The site on this target, a UPF0033 domain-containing protein from Rhodospirillales, posed a problem of mixed chemistry. Its helical surface and neighbouring strands presented nonpolar side chains close to charged ones, with a loop at the edge. A binder had to cover the nonpolar surface while leaving polar groups paired or open to water. The structures and binding effects described here were all computed, and none was measured.

Target sequence: MTEQNNYSLDITADVCPMTFVRAKLLIEKMSPGQLAEIRLKGMEPLINVPRSLAELGHEIVSIQAEDGAATDGPHRLVVRKK

Starting binder, a nanobody (VHH) of 113 residues: DVQLQASGGGSVQAGGSLRLSCVASQNLPINAVLGWYRQVPGSQRERVALITQFLSLYAGSVEGRFTISRDNAKNSIYLQMNNLKPEDSAVYYCRATDSGVYWGQGTQVTVSS

A model of the two together, with the target as the first chain:
């Protein structure tokens, strides 16, 4: 583990609810103020993961589609733990 | 409860455009998931477009041709449909999800070749 101050997770191979479960478990390991970058795709994860993390009180800093991705293709979600 | 009224359907030729509207009876919360679905007889309703507070998402078959938008001042969501094709013919329904699920009445879209 070479990036001890930043967290990253790729859940593009997961389906709900495992997408949110894995995102939540990552954030639970973090300290308040730390950032995580989560790579996700698909209509259900793109709707549910940011919404559920925001409902838990975390800050959704950005969501950006990767270059050339379809609307439901891979995105990078940046979340700050609160 | 929230009531949704969909309108704007009609008949157009292929390549044409239509704009669907859906008006809510009261303000929808910012975290609501809003969208348009469509159904042809004998099939399940299919997701066409969704809008959240963070992003808009489209079915692959309509991407680049349809645009969903939200106007909070008018309690409305819209679907701008451009470059319409015969396979877009269906009854279109708006839907809102917050603490419950609310459906609008359908509006028929018919695209002739």
């Amino acid at each position: 583990m070479t990036e001890q101050n930043n967290y990253s997770l790729d859940i593009t191979a997961d389906v709900c609810p495992m997408t949110f479960v894995r995102a939540k478990l990552l954030i639970e390991k973090m300290s308040p103020g730390q950032l995580a970058e989560i790579r996700l795709k698909g209509m259900e994860p793109l709707i549910n993961v940011p919404r559920s993390l925001a409902e838990l009180g975390h800050e959704i800093v950005s969501i950006q589609a990767e270059d050339g991705a379809a609307t439901d293709g891979p995105h990078r979600l940046v979340v700050r733990k609160k | 409860d929230v009531q949704l009224q969909a309108s704007g359907g009609g008949s157009v030729q292929a390549g044409g455009s239509l704009r669907l509207s859906c008006v809510a009876s009261q303000n929808l919360p910012i975290n609501a998931v809003l969208g348009w679905y469509r159904q042809v007889p004998g099939s399940q309703r299919e997701r066409v477009a969704l809008i959240t507070q963070f992003l808009s998402l489209y079915a692959g078959s309509v991407e680049g041709r349809f645009t969903i938008s939200r106007d909070n001042a008018k309690n409305s969501i819209y679907l701008q449909m451009n470059n319409l094709k015969p396979e877009d013919s269906a009854v279109y329904y708006c839907r809102a999800t917050d603490s419950g699920v609310y459906w609008g009445q359908g509006t028929q879209v018919t695209v002739s070749s």

Residues are numbered sequentially along each chain, not by an antibody convention. The starting binder engaged the target mainly through CDR2, assisted by Val33 in CDR1 and the framework residues Arg47 and Glu63. Each mutant was made from, and compared with, the best design so far.

## Mutant 1: Ser56 to Glu

Changing the binder's Ser56 to Glu, in CDR2, greatly reduced predicted binding. The serine's backbone had formed a hydrogen bond to the target's Thr71, whereas the mutant could not be docked with confidence. Glutamate retains the same backbone groups, so its bulk or charge may have disturbed the loop indirectly.

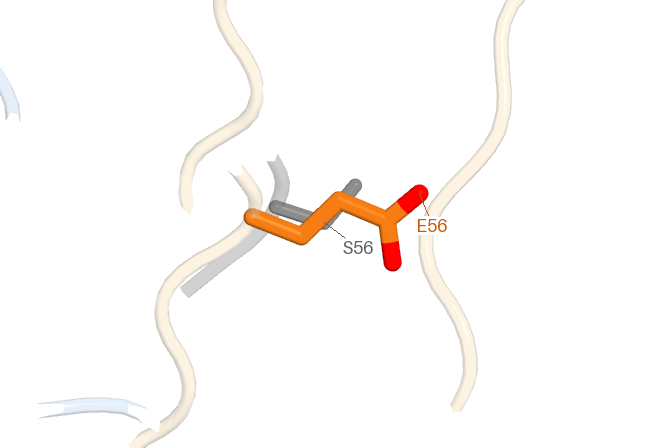
Ser56 to Glu, overlaid on the earlier pose, with the old side chain gray, the new one orange and no target residue (blue in these close-ups) near enough to draw. Dashes in these pictures mark polar contacts in a single prediction; the text follows the consensus of the predictions, so the two can differ.

## Mutant 2: Phe54 to Leu

With Phe54 to Leu, also in CDR2, the nanobody was expected to be a much weaker binder. The ring had rested against the target's Pro50, Ala54, Ile60 and Ile63, bridging helix and strand. No reliable complex emerged with leucine, which is nonpolar but probably too small to span this patch.

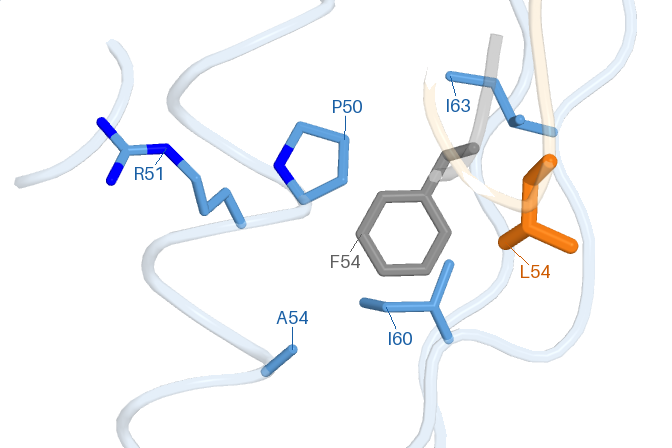
Phe54 to Leu, with the target's Pro50, Arg51, Ala54, Ile60 and Ile63.

## Mutant 3: Phe54 to Ile

Substituting the binder's Phe54 to Ile also reduced predicted binding sharply. The binding arrangement was again uncertain. As two differently branched aliphatic side chains had behaved alike, the patch appeared to need the breadth or flatness of the ring, beyond hydrophobicity alone.

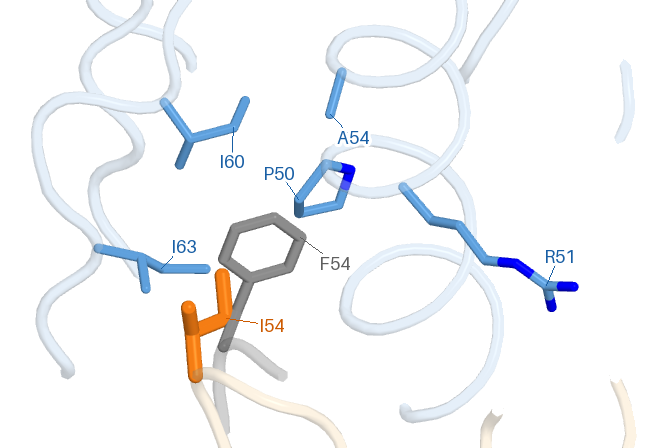
Phe54 to Ile, beside target residues Pro50, Arg51, Ala54, Ile60 and Ile63.

## Mutant 4: Leu57 to Tyr

Leu57 to Tyr, in CDR2, left predicted binding about the same. Leucine had contacted the target's Met43, Leu46 and Ile47, while tyrosine kept Met43 and exchanged the others for Thr71 and Asp72 in the loop. The backbone of the binder's Asn31 also gained a hydrogen bond to the target's Arg51. Gains and losses may have cancelled, and leucine was retained.

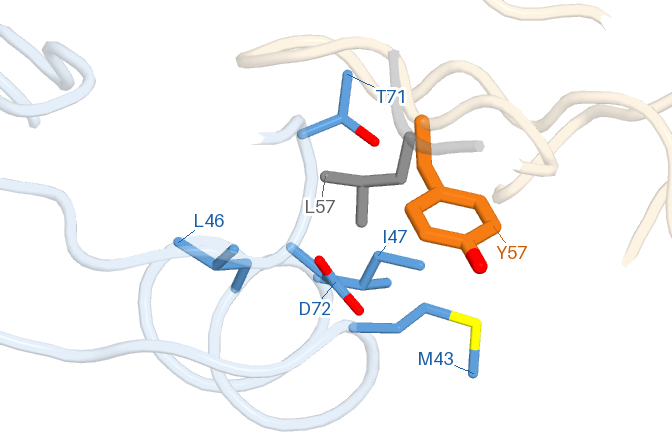
Leu57 to Tyr, with the target's Met43, Leu46, Ile47, Thr71 and Asp72.

## Mutant 5: Ser56 to Thr

Predicted binding fell steeply when the binder's Ser56 was changed to Thr. Although threonine preserves the hydroxyl, the mutant had no dependable placement on the target. Its extra methyl group may have disfavored the local conformation that brought the backbone to the target's Thr71.

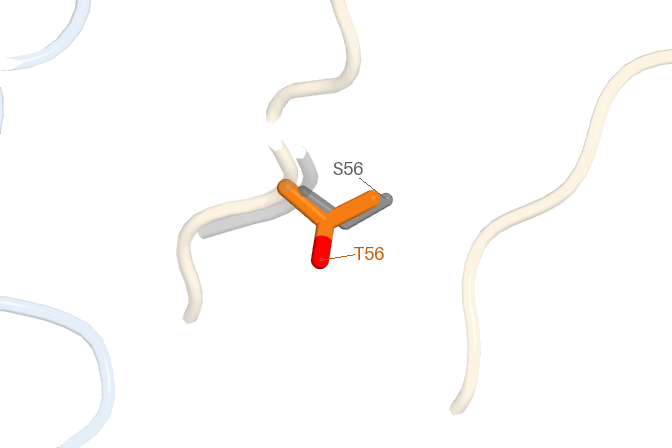
Ser56 to Thr, overlaid on the earlier pose, with no target residue close enough to show.

## Mutant 6: Asn31 to Arg

The CDR1 substitution Asn31 to Arg was expected to give a weaker binder. Asparagine had only grazed the target's Arg51 and Glu55, and the mutant's position on the target was unresolved. Arginine might in principle pair with Glu55, but its length, or repulsion from Arg51, could have outweighed this.

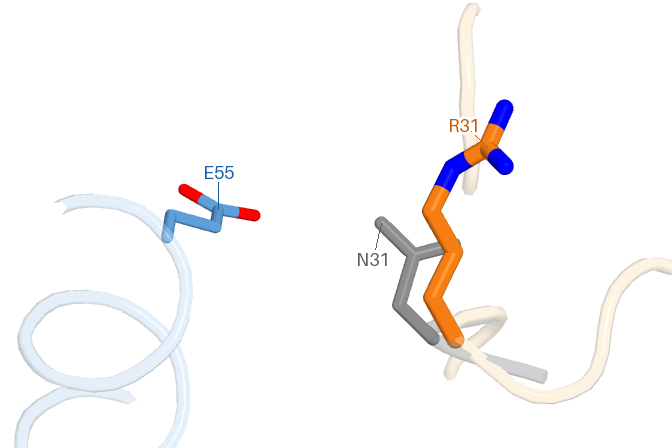
Asn31 to Arg, superimposed on the earlier pose, with the target's Glu55.

## Mutant 7: Tyr58 to Gly

A large reduction in predicted binding followed Tyr58 to Gly, in CDR2. Tyrosine had lain against the target's Thr71, and without it no convincing complex was found. Glycine removes the packing surface and loosens the backbone, and either effect could have been responsible.

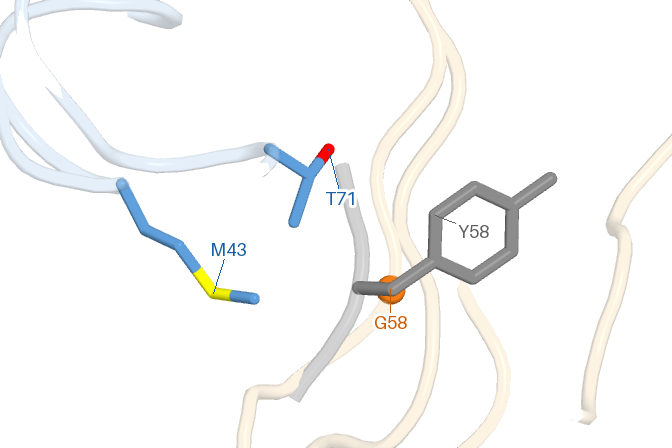
Tyr58 to Gly, laid onto the earlier pose, with the target's Met43 and Thr71.

## Mutant 8: Leu55 to Ile

Leu55 to Ile, in CDR2, improved predicted binding. Leucine had contacted the target's Leu46, and isoleucine reached Ile63 as well. The binder's Phe54 also came against the target's Arg51, to which the backbone of binder Asn31 gained a hydrogen bond. Moving the branch nearer the backbone may have seated the loop better at no cost in hydrophobicity. This mutant became the best design so far.

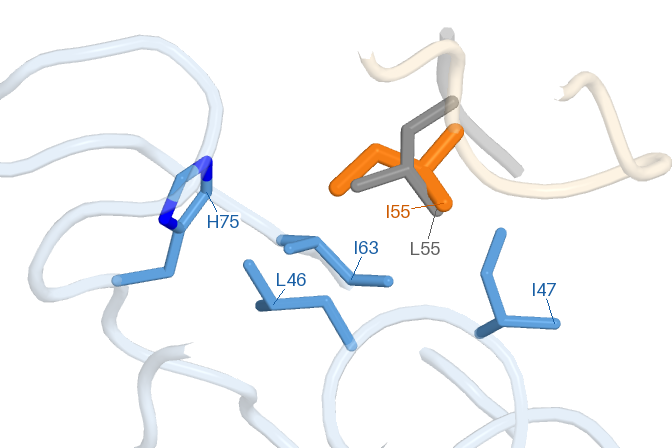
Leu55 to Ile, with the target's Leu46, Ile47, Ile63 and His75.

## Mutant 9: Leu28 to Ile

Predicted binding was essentially unchanged by Leu28 to Ile, in CDR1. Neither side chain made lasting contact with the target, so a conservative exchange here presumably had little to act on. The substitution was not kept.

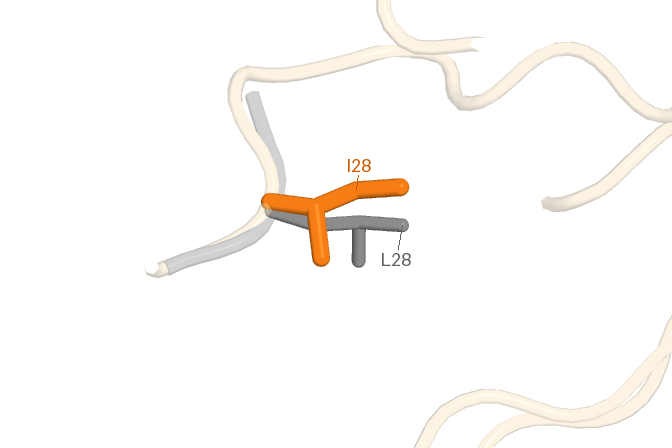
Leu28 to Ile, with no target residue near enough to draw.

## Mutant 10: Ser56 to Pro

Changing the binder's Ser56 to Pro reduced predicted binding. Serine by now only brushed the target's Thr71, and proline made no persistent contact. The binder's Phe54 and Glu63 gained packing against the target's Ile63 and Ala70, respectively, but the target's Arg51 lost both its contact with Phe54 and its hydrogen bond from the binder's Asn31 backbone. Like the glutamate and threonine results, this suggested that serine mattered chiefly for the shape of CDR2.

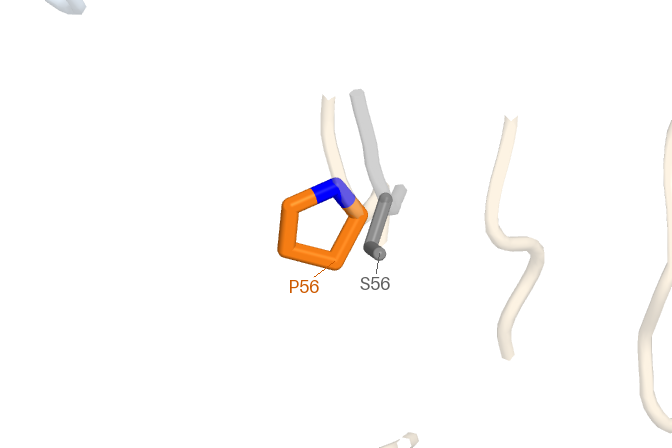
Ser56 to Pro, with no target residue within drawing range.

## Mutant 11: Val33 to Ala

Val33 to Ala, in CDR1, made no appreciable difference to predicted binding. Valine had touched the target's Ile47 and Arg51, whereas alanine reached only Arg51, against which the binder's Asn31 now also packed. The lost contact was apparently minor or compensated, and valine stayed.

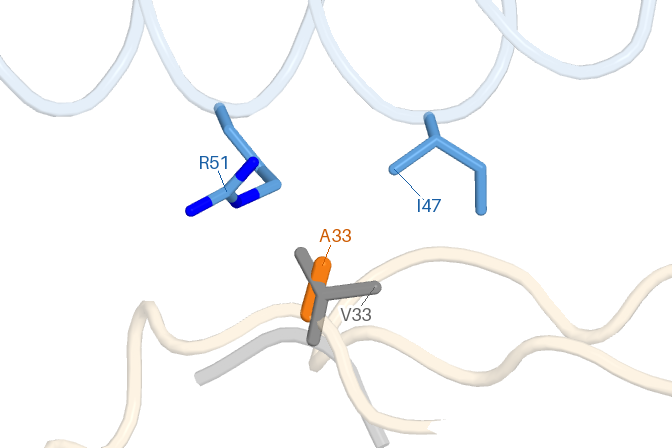
Val33 to Ala, beside the target's Ile47 and Arg51.

## Mutant 12: Asn31 to Tyr

The nanobody carrying Asn31 to Tyr was expected to be a far weaker binder. In the best design so far, Asn31 formed hydrogen bonds to the target's Glu55 and, through its backbone, to Arg51. The mutant yielded no trustworthy complex. Taken with the arginine result, this suggested that a compact polar residue suited this charged edge better than a large one.

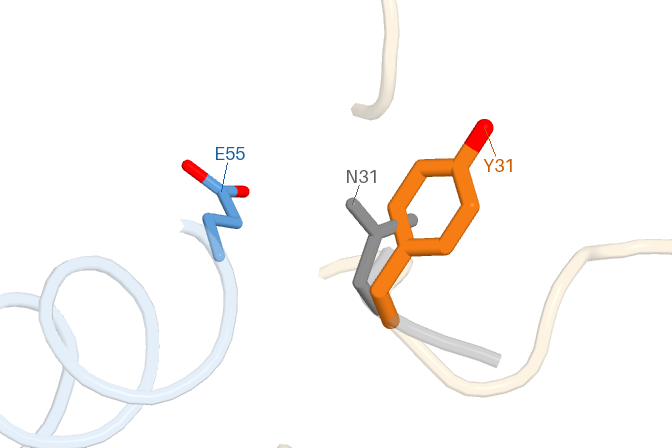
Asn31 to Tyr, overlaid on the earlier pose, with the target's Glu55.

## Mutant 13: Leu57 to Met

Predicted binding was reduced by changing the binder's Leu57 to Met. Both residues contacted the target's Met43, Leu46 and Ile47, so the contacts did not explain the difference. Methionine is more flexible than leucine or tyrosine and may have been costlier to hold in place.

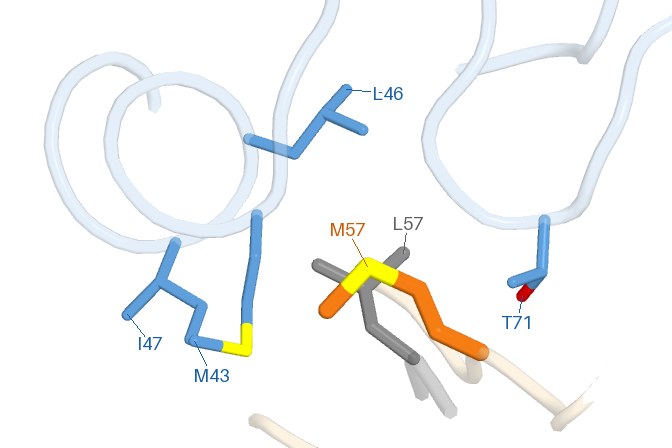
Leu57 to Met, with the target's Met43, Leu46, Ile47 and Thr71.

## Mutant 14: Thr97 to Glu

Thr97 to Glu, in CDR3, was expected to make a stronger binder. Threonine had been in marginal contact with the target's Arg51, and glutamate had no stable partner on the target. Longer-range attraction to Arg51 was possible, but no direct contact accounted for the gain. Glu97 was carried forward alongside Ile55.

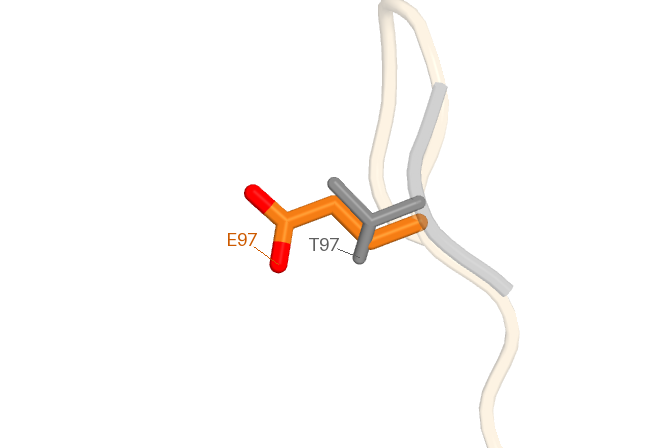
Thr97 to Glu, with no target residue close enough to appear.

## Mutant 15: Leu57 to Met

Repeated in the binder containing Glu97, Leu57 to Met again reduced predicted binding. Methionine preserved the contacts with the target's Met43, Leu46 and Ile47. This time, however, the binder's Val33 and Thr52 lost their packing against the target's Arg51, and binder Leu50 parted from target Ile47. A subtly different fit may have shifted the neighbouring interface, and leucine remained.

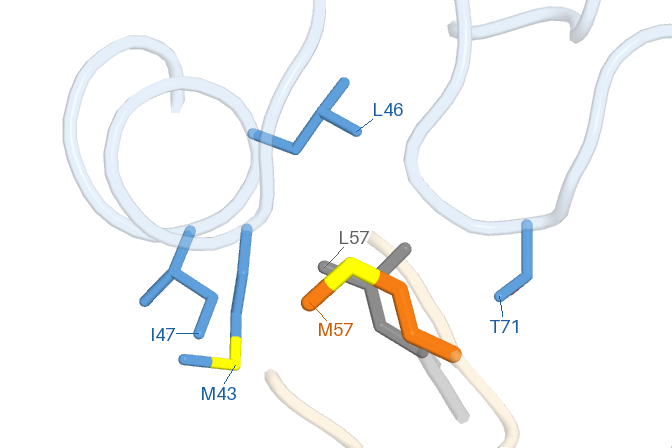
Leu57 to Met, shown with target residues Met43, Leu46, Ile47 and Thr71.

## Mutant 16: Leu50 to Pro

Changing the binder's Leu50 to Pro, in CDR2, improved predicted binding. Proline maintained leucine's contacts with the target's Met43 and Ile47. Meanwhile the binder's Arg47 gained a salt bridge to the target's Glu44, and binder Phe54 regained contact with target Ile63. The compact, rigid ring may have let the surrounding residues settle more favorably. The substitution was kept.

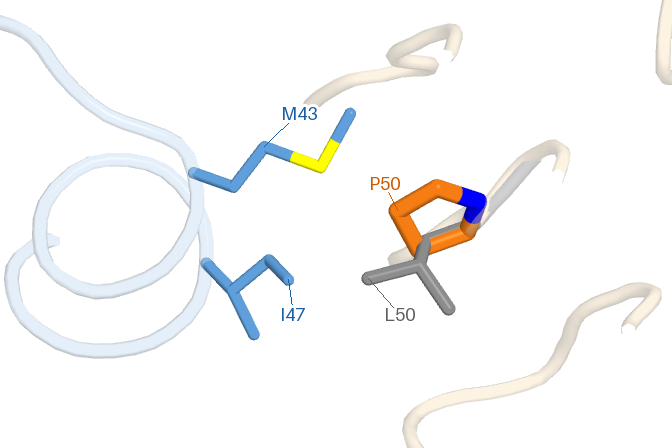
Leu50 to Pro, with the target's Met43 and Ile47.

## The resulting design

The best design overall combined Leu55 to Ile, Thr97 to Glu and Leu50 to Pro. It was expected to be a much stronger binder than the starting nanobody, and its interface was modelled with confidence.

Final sequence: DVQLQASGGGSVQAGGSLRLSCVASQNLPINAVLGWYRQVPGSQRERVAPITQFISLYAGSVEGRFTISRDNAKNSIYLQMNNLKPEDSAVYYCRAEDSGVYWGQGTQVTVSS

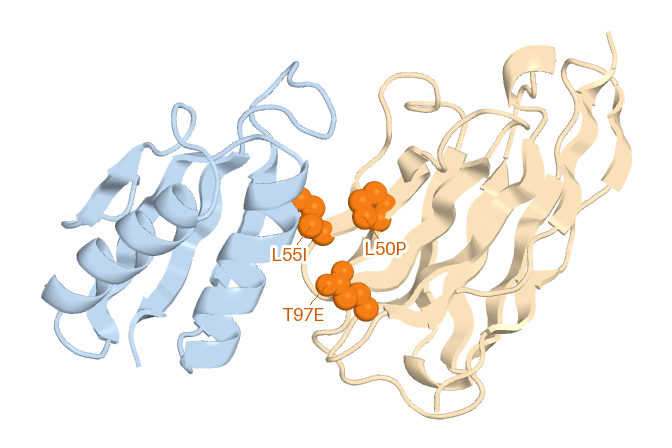
The whole final complex, with the target pale blue, the binder pale orange and the side chains that differ from the start as orange spheres.

The predictions favored a nonpolar core built on CDR2. The binder's Phe54 supplied a broad aromatic ring over the target's Pro50, Arg51, Ala54, Ile60 and Ile63. The target's Met43, Leu46 and Ile47 were covered collectively by the binder's Pro50, Ile55 and Leu57, with support from Val33 and Thr52. Tyrosine was tolerated at binder position 57, as was alanine at 33.

Around this core, the predictions favored matched polar groups. The binder's Asn31 formed hydrogen bonds to the target's Arg51 and Glu55, and binder Arg47 paired with target Glu44. The target's Thr71 was held by packing and hydrogen bonds from the binder's Tyr58 and Glu63. Serine at binder position 56 and glutamate at 97 were also preferred, apparently for indirect reasons.

The binder substitutions to avoid, according to the predictions, were smaller aliphatic residues at 54, large residues at 31, glycine at 58, methionine at 57, and glutamate, threonine or proline at 56.